A nanobody against an SH3b domain-containing protein

The surface covered by this nanobody was made of short strands and the loops around them. It was largely nonpolar, with exposed backbone along it and a few polar or charged side chains. The structures and outcomes that follow all came from computation, and no binding was measured.

The target sequence: MSTRIFARAALVGAGALALLGPFTAGTAAASATGEQGGARVLAAPYAVVPYETVNVRTGPGTSYGILATVPAGQPLGAYCWTRGERITDNGYSNDVWVKLLEGYVSAVYLKGDEYGDLPASARC

The starting nanobody, numbered sequentially rather than by an antibody scheme: QVQLVESGGGLVQPGRSLRLSCAASGYFSNFYLAAWYRQAPGKQRELVASILSNGSTKYADSVKGRFTISRDNGKNTVYLQMNSLKPEDTAVYYCNVNAFPYWGQGTQVTVSS

Folding the sequences together gives this model.
Amino acid sequence: MSTRIFARAALVGAGALALLGPFTAGTAAASATGEQGGARVLAAPYAVVPYETVNVRTGPGTSYGILATVPAGQPLGAYCWTRGERITDNGYSNDVWVKLLEGYVSAVYLKGDEYGDLPASARC
Amino acid sequence: QVQLVESGGGLVQPGRSLRLSCAASGYFSNFYLAAWYRQAPGKQRELVASILSNGSTKYADSVKGRFTISRDNGKNTVYLQMNSLKPEDTAVYYCNVNAFPYWGQGTQVTVSS
């Protein structure tokens, strides 16, 4: 019954909205995922905000090196989310990692739902 | 609100150089990433160059070898040295921190023959 699992209830509603056509017509920039080095990199379409100091890592797990840290409250541009190492901390548990322009942050430390308020459709 | 202030743009002939500056307010102290973007008329805003707090840099292919991004963490300032300018570099240039989708007014760069 402990309900401090991050964003677990939000997943129930998202599954029923597979027809998110109008939401995909928003002004969000095209994802640049998979287009590195040779393609144009657009401005990040989303923002996330950590609620505590977070590590920015080279990949979606704690086995990846740390590129930098970001203080709580400092907003970050975000492109997409992916699944990676499950992190259990602060009474939350989450395996979602958010891709930044450079690196990844665990969504367990982000304000908002289990995707840090990225749309469920914004999977990398 | 004046948190990012770009400067150093202007009208120049092809082959010339410009140096852009960006002053970031204390709101973004200790940002992990700084970048320059540009937007030409009728086009999407695109990344030109980025620099991490550890000094690591990346560049769009169209500017590699011509542009250099740098930062002065003591002054919260980001620079873009633009050499061998071409007409296709004509755009409004915006600085950015943490890739956060918040923008200043930008600085116009016009390269015309």
């Amino acid at each position: 019954m402990s309900t401090r699992i991050f964003a677990r209830a939000a997943l129930v509603g998202a599954g029923a909205l597979a027809l998110l056509g109008p939401f995909t017509a928003g002004t969000a920039a095209a994802s640049a995922t998979g287009e590195q080095g040779g393609a144009r990199v657009l401005a990040a379409p989303y923002a996330v905000v950590p609620y505590e100091t977070v590590n920015v890592r080279t990949g979606p797990g704690t086995s990846y090196g740390i590129l930098a840290t970001v203080p709580a409250g400092q907003p970050l541009g975000a492109y997409c989310w992916t699944r990676g190492e499950r992190i259990t901390d602060n009474g939350y548990s989450n395996d979602v990692w958010v891709k930044l322009l450079e690196g990844y942050v665990s969504a367990v430390y982000l304000k908002g739902d289990e995707y840090g308020d990225l749309p469920a459709s914004a999977r990398c | 609100q004046v948190q990012l202030v770009e400067s150093g743009g202007g009208l120049v002939q092809p082959g010339r150089s410009l140096r852009l500056s960006c002053a970031a307010s204390g709101y973004f102290s200790n940002f992990y990433l700084a970048a320059w973007y540009r937007q030409a008329p009728g086009k999407q805003r695109e990344l030109v160059a980025s620099i991490l707090s550890n000094g690591s840099t990346k560049y769009a292919d169209s500017v590699k070898g011509r542009f250099t991004i740098s930062r002065d963490n003591g002054k919260n300032t980001v620079y873009l040295q633009m050499n061998s300018l071409k007409p296709e570099d004509t755009a409004v240039y915006y600085c950015n921190v943490n890739a956060f989708p918040y923008w200043g007014q930008g600085t116009q760069v016009t390269v015309s023959s």

At the start, the binder's CDR1 set Y32 against target A68, V70, L76 and L100. CDR2 met target E102, CDR3 ran along target Q74 to G77, and the framework lay against the target loop from R40 to A43. Each design was made from the best one so far, the template, and compared with it.

The first mutation was A99G in CDR3, and the design ranked higher. Alanine had rested against target L101, whereas glycine only grazed target A44 and G77. Since a contact was given up, the gain may have come from extra room or backbone freedom in the loop. This design became the template.

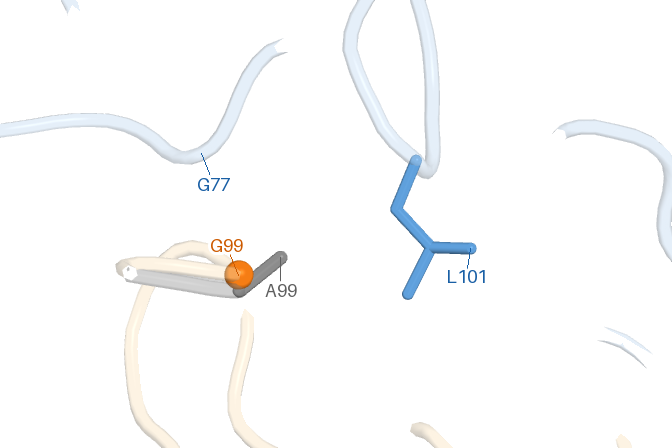
A99G near target G77 and L101, with the old side chain in gray, the new one in orange and target residues in blue. Dashes in these pictures mark polar contacts in a single prediction; the description keeps to bonds found in a majority of the models.

With P101M, also in CDR3, the modelled interaction got weaker. Proline had sat against target Y46 and A47, while methionine only brushed A44 and P45. A compact ring that restrains the backbone probably suited this spot better than a long, flexible chain. The template kept its proline.

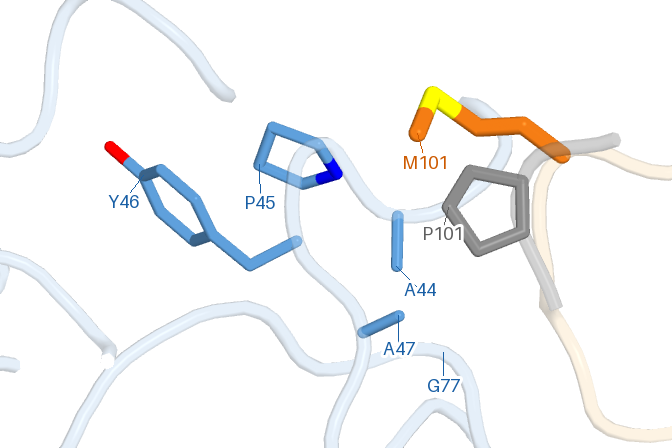
P101M beside target A44, P45, Y46 and A47.

Y32R in CDR1 was predicted to bind far more weakly. Tyrosine had nestled among target V56, A68, V70, L76 and L100 and made a hydrogen bond to the backbone of E102. The arginine variant could not be placed reliably on the target, so its contacts were unknown. Burying a charge in that greasy pocket was the likely difficulty, and the mutation was dropped.

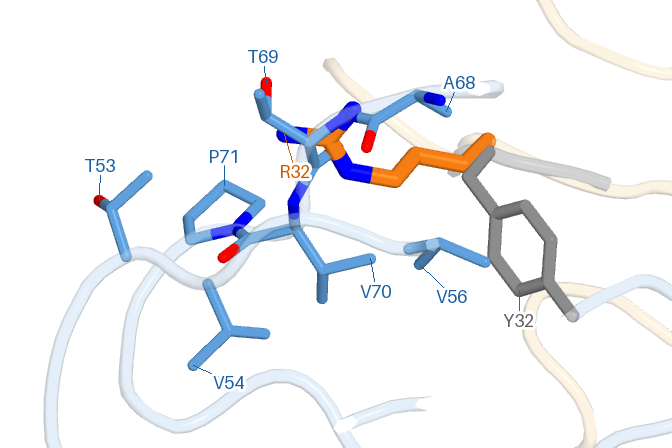
Y32R laid onto the earlier design's pose, near target V56, A68 and V70.

Y32F, together with S50Y in CDR2, left the ranking about the same. Phenylalanine filled the same pocket but, lacking a hydroxyl, lost the bond to target E102. Serine 50 had hardly reached the target, whereas the new tyrosine lay against L101 and E102 and hydrogen-bonded to the latter. Meanwhile, binder L33 and K58 stopped packing on E102. Gains and losses may have cancelled, and the template stayed.

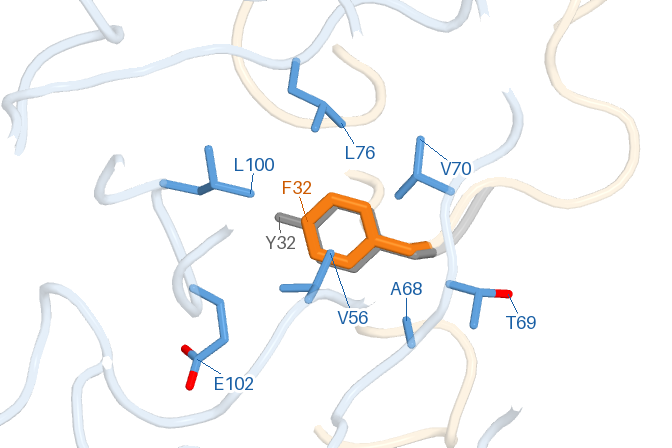
Y32F among target V56, A68, V70, L76, L100 and E102, with the old binder laid onto the new pose.

The design carrying Y32K and the CDR2 mutation K58Y was expected to be a much weaker binder. It replaced the pocket's aromatic ring with a charge and removed the lysine that had formed a salt bridge with target E102. No trustworthy pose emerged. The result resembled Y32R, which cast suspicion on position 32, but the two mutations could not be separated, and neither was kept.

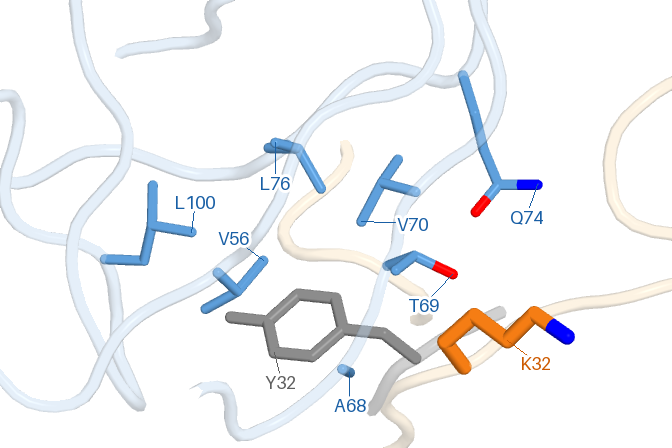
Y32K laid onto the earlier design's pose, near target V56, V70, L76 and L100.

L52R in CDR2 ranked far lower. Leucine had leaned on target E102, and arginine formed a salt bridge with it, while binder G99 gained a backbone hydrogen bond to target A44. However, framework residues Y37, Q44 and E46 lost their packing on target A43, L42 and R40, respectively. Accommodating the arginine may have shifted the whole binder at the framework's expense. Leucine was retained.

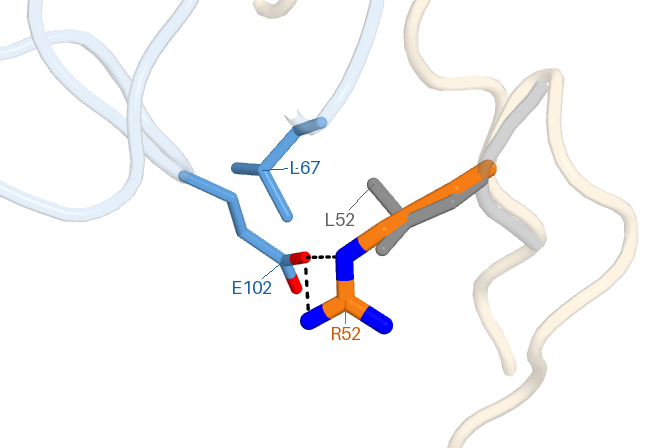
L52R near target L67 and E102, with the old binder laid onto the new pose.

Next came F28D in CDR1 with F100T in CDR3, and the modelled interaction got stronger. F28 had touched target Q74 and P75, whereas aspartate made no lasting contact. F100 had covered target A47 and P75; the smaller threonine settled against P75 and L76, and binder Y102 now reached A47 and P75. Removing bulky rings perhaps let CDR3 seat more comfortably, although neither mutation could be credited alone. Both joined A99G in the new template.

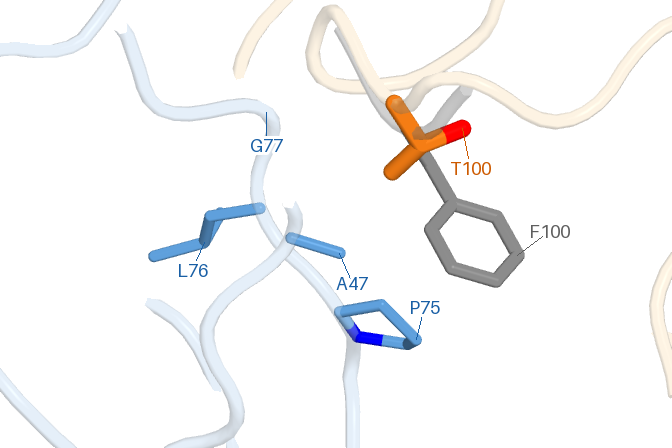
F100T beside target A47, P75, L76 and G77.

The CDR3 pair N98G and G99S was predicted to bind more weakly. Asparagine had hydrogen-bonded to target Q74 and the backbone of P75, packed against L76, and paired its own backbone with G77. Glycine merely skimmed this stretch, and the bond to G77 passed to S99. Binder T100 lost P75 and L76, P101 traded Y46 for P75, and binder K43 came close to the like charge of target R40. The loop seemed to have rearranged unfavorably, and both mutations were discarded.

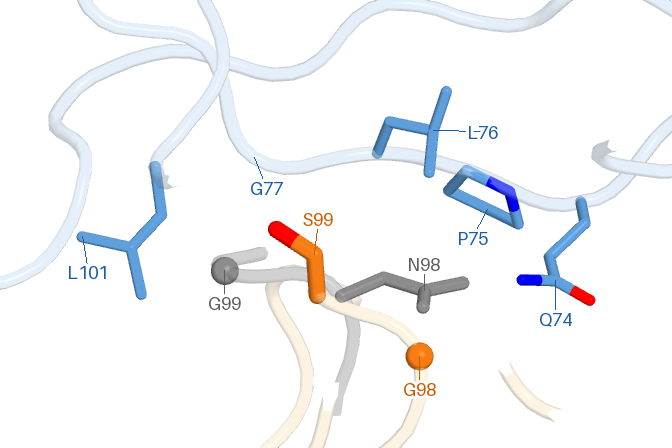
N98G and G99S near target Q74, P75, L76, G77 and L101.

S50N in CDR2 made no appreciable difference to the ranking. Asparagine reached farther than serine, touching target L101 and hydrogen-bonding to E102. Elsewhere, binder N98 lost its bond to target P75, and binder Y102 left target A47. As with tyrosine here, an added bond to E102 came with no net gain, so the template stood.

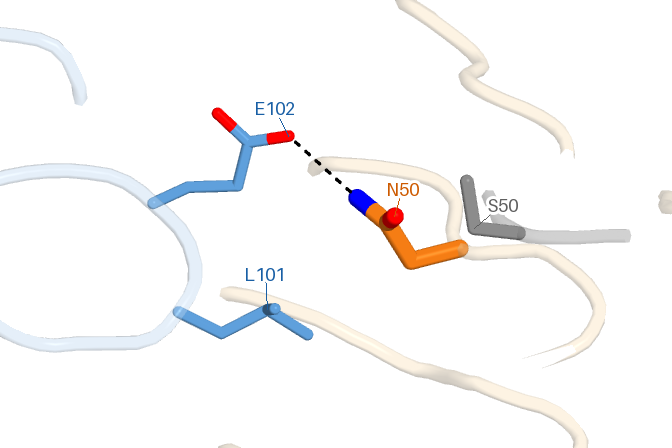
S50N beside target L101 and E102.

Combining Y59T in CDR2 with N98Y gave a design expected to bind about as well as the template. Position 59 had no persistent contact either way. Tyrosine 98 gave up asparagine's hydrogen bonds to target Q74 and P75, but lay across V70, Q74 and L76 and preserved the backbone bond to G77. Binder Y32 lost target L100, and binder L33 lost target E102. Nonpolar packing apparently could stand in for the polar contacts, but the pair was not adopted.

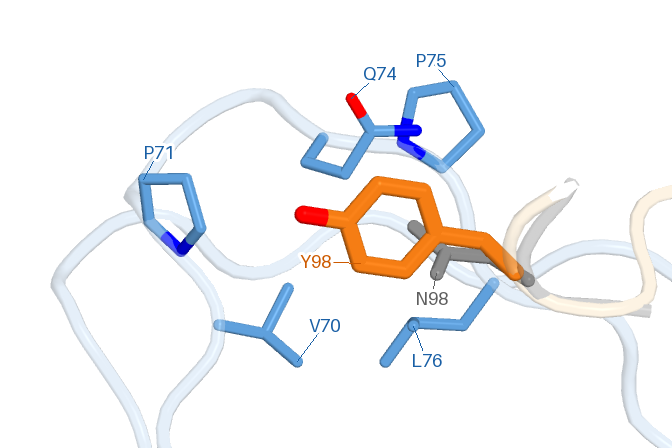
N98Y beside target V70, Q74, P75 and L76.

Y59H ranked level with the template. Neither ring engaged the target steadily, which probably explained the indifference, and the tyrosine stayed.

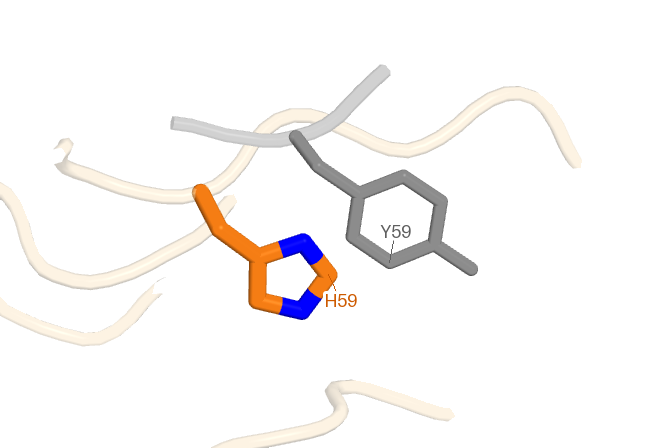
Y59H, with no target residue close enough to be drawn.

With Y59N, the modelled interaction was essentially unchanged. Asparagine also stayed clear of the target, and binder Y102 lost target A47 without evident cost. The template was left as it was.

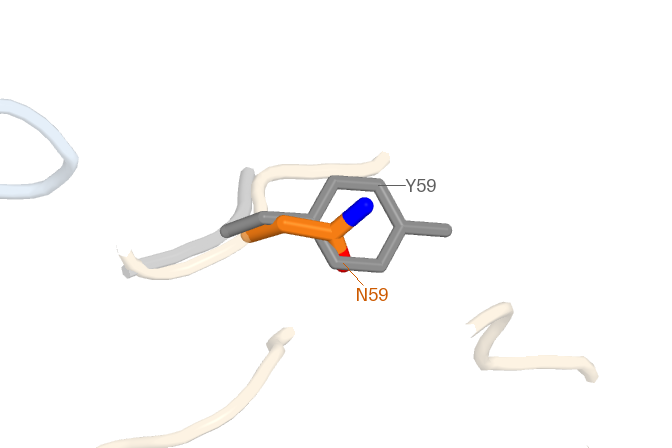
Y59N, with no target residue near enough to appear.

S53W in CDR2, paired with P101W, ranked lower. Serine had only glanced off target A68, whereas tryptophan pressed against it and hydrogen-bonded to the backbone of L67. At 101, tryptophan kept target A47 but exchanged Y46 for P75. Binder N98 also lost its bond to P75, and Y102 slipped off A47. Given P101M, losing the proline was a plausible cause, though not an isolated one. Neither mutation was carried forward.

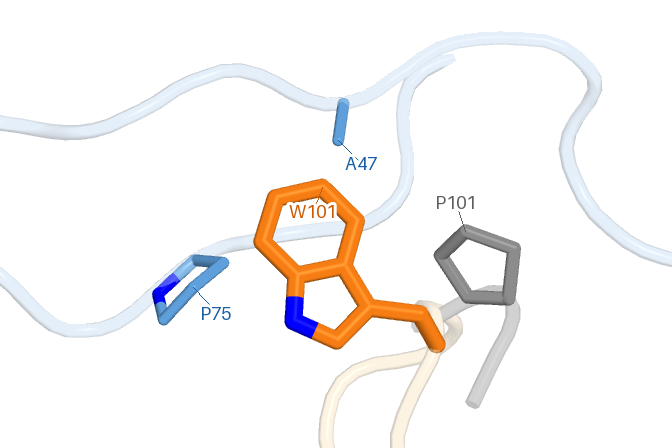
P101W near target A47 and P75, with the old binder laid onto the new pose.

G99S on its own was expected to be a weaker binder. Where glycine had made only light contact, serine formed a backbone hydrogen bond with target G77. Yet binder N98 lost its bond to target P75, binder E46 its packing on target R40, and binder Y102 its contact with target A47. Glycine had now outranked both alanine and serine, suggesting that even a small side chain hindered the loop here, and it was kept.

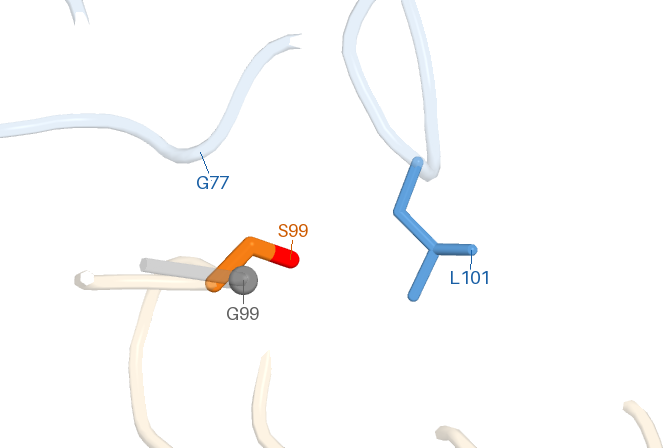
G99S near target G77 and L101.

For Y27T in CDR1 with P101Y, the modelled interaction got weaker. Threonine gave up the contact that Y27 had made with target Q74. Tyrosine 101 touched target A47 but not Y46, and binder Y102 lost A47. Either mutation could have been responsible, although the result matched the other proline replacements. Both were set aside.

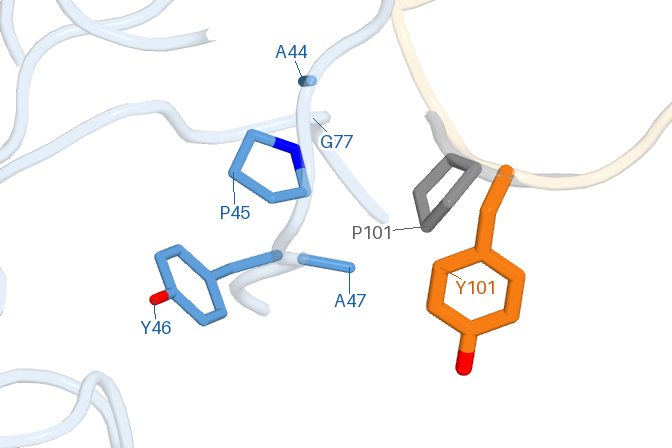
P101Y beside target A44, P45, Y46 and A47.

N30G in CDR1 with S53I ranked about the same as the template. Asparagine had scarcely met target Q74, while glycine hydrogen-bonded to it through the backbone. Isoleucine, like serine, only brushed target A68. Binder R45 lost a backbone bond to target A43, and Y102 again left A47. These small exchanges appeared to balance, and the template remained.

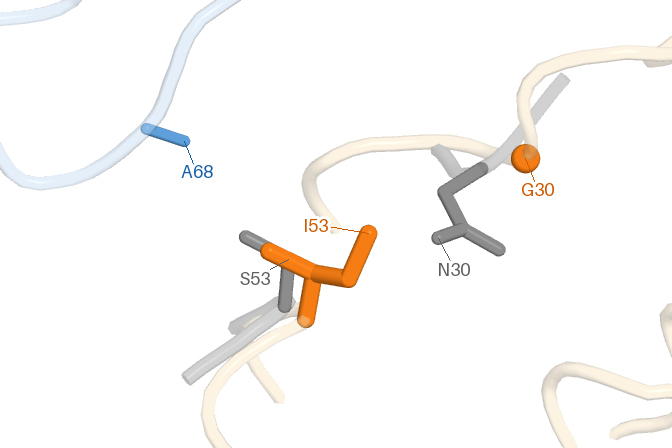
N30G and S53I, with target A68 drawn and the old binder laid onto the new pose.

N98L left predicted binding about where it was. Leucine could not make asparagine's side-chain hydrogen bonds, but it packed against target Q74 and L76 and held the backbone bond to G77. Binder Y32 lost target L76 and L100, and binder P101 lost target Y46, so that last contact alone was unlikely to explain the proline's value. The template kept asparagine.

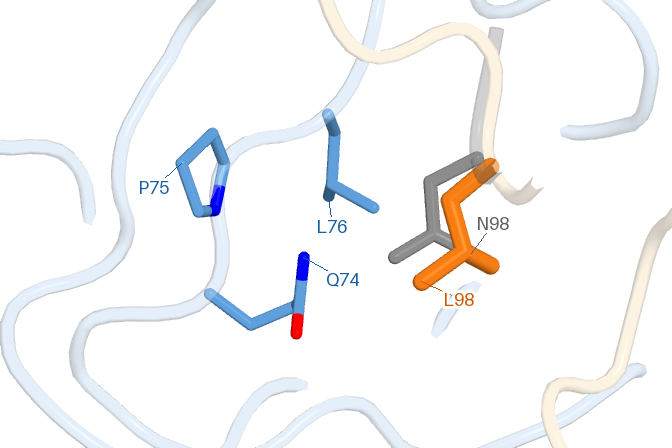
N98L beside target Q74, P75 and L76.

The best design overall carried F28D, A99G and F100T. It ranked far higher than the starting nanobody, and its interface was predicted with confidence.

The final sequence: QVQLVESGGGLVQPGRSLRLSCAASGYDSNFYLAAWYRQAPGKQRELVASILSNGSTKYADSVKGRFTISRDNGKNTVYLQMNSLKPEDTAVYYCNVNGTPYWGQGTQVTVSS

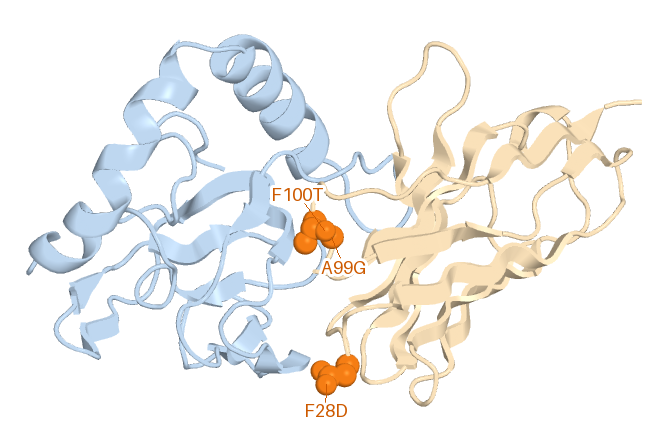
The final complex, with the target in pale blue, the binder in pale orange and the side chains that differ from the start as orange spheres.

What did this target want from a binder? The predictions favored an aromatic ring at binder position 32, in the pocket around target A68, V70, L76 and L100, and disfavored a positive charge there. In CDR3 they favored glycine at 99 and proline at 101, with threonine at 100 succeeding in the company of aspartate at 28. Position 98 accepted asparagine, leucine or tyrosine, each covering target L76 and keeping the backbone bond to G77.

The best model also held binder L33, L52 and K58 against target E102, and the framework along target R40 to A43, including a salt bridge from binder E46 to R40. Extra bonds to E102 brought no predicted gain, and position 59 tolerated every residue tried. The predictions argued against arginine at 52, side chains at 99 and bulky replacements at 101, and against trusting any new contact that came at the cost of the existing fit.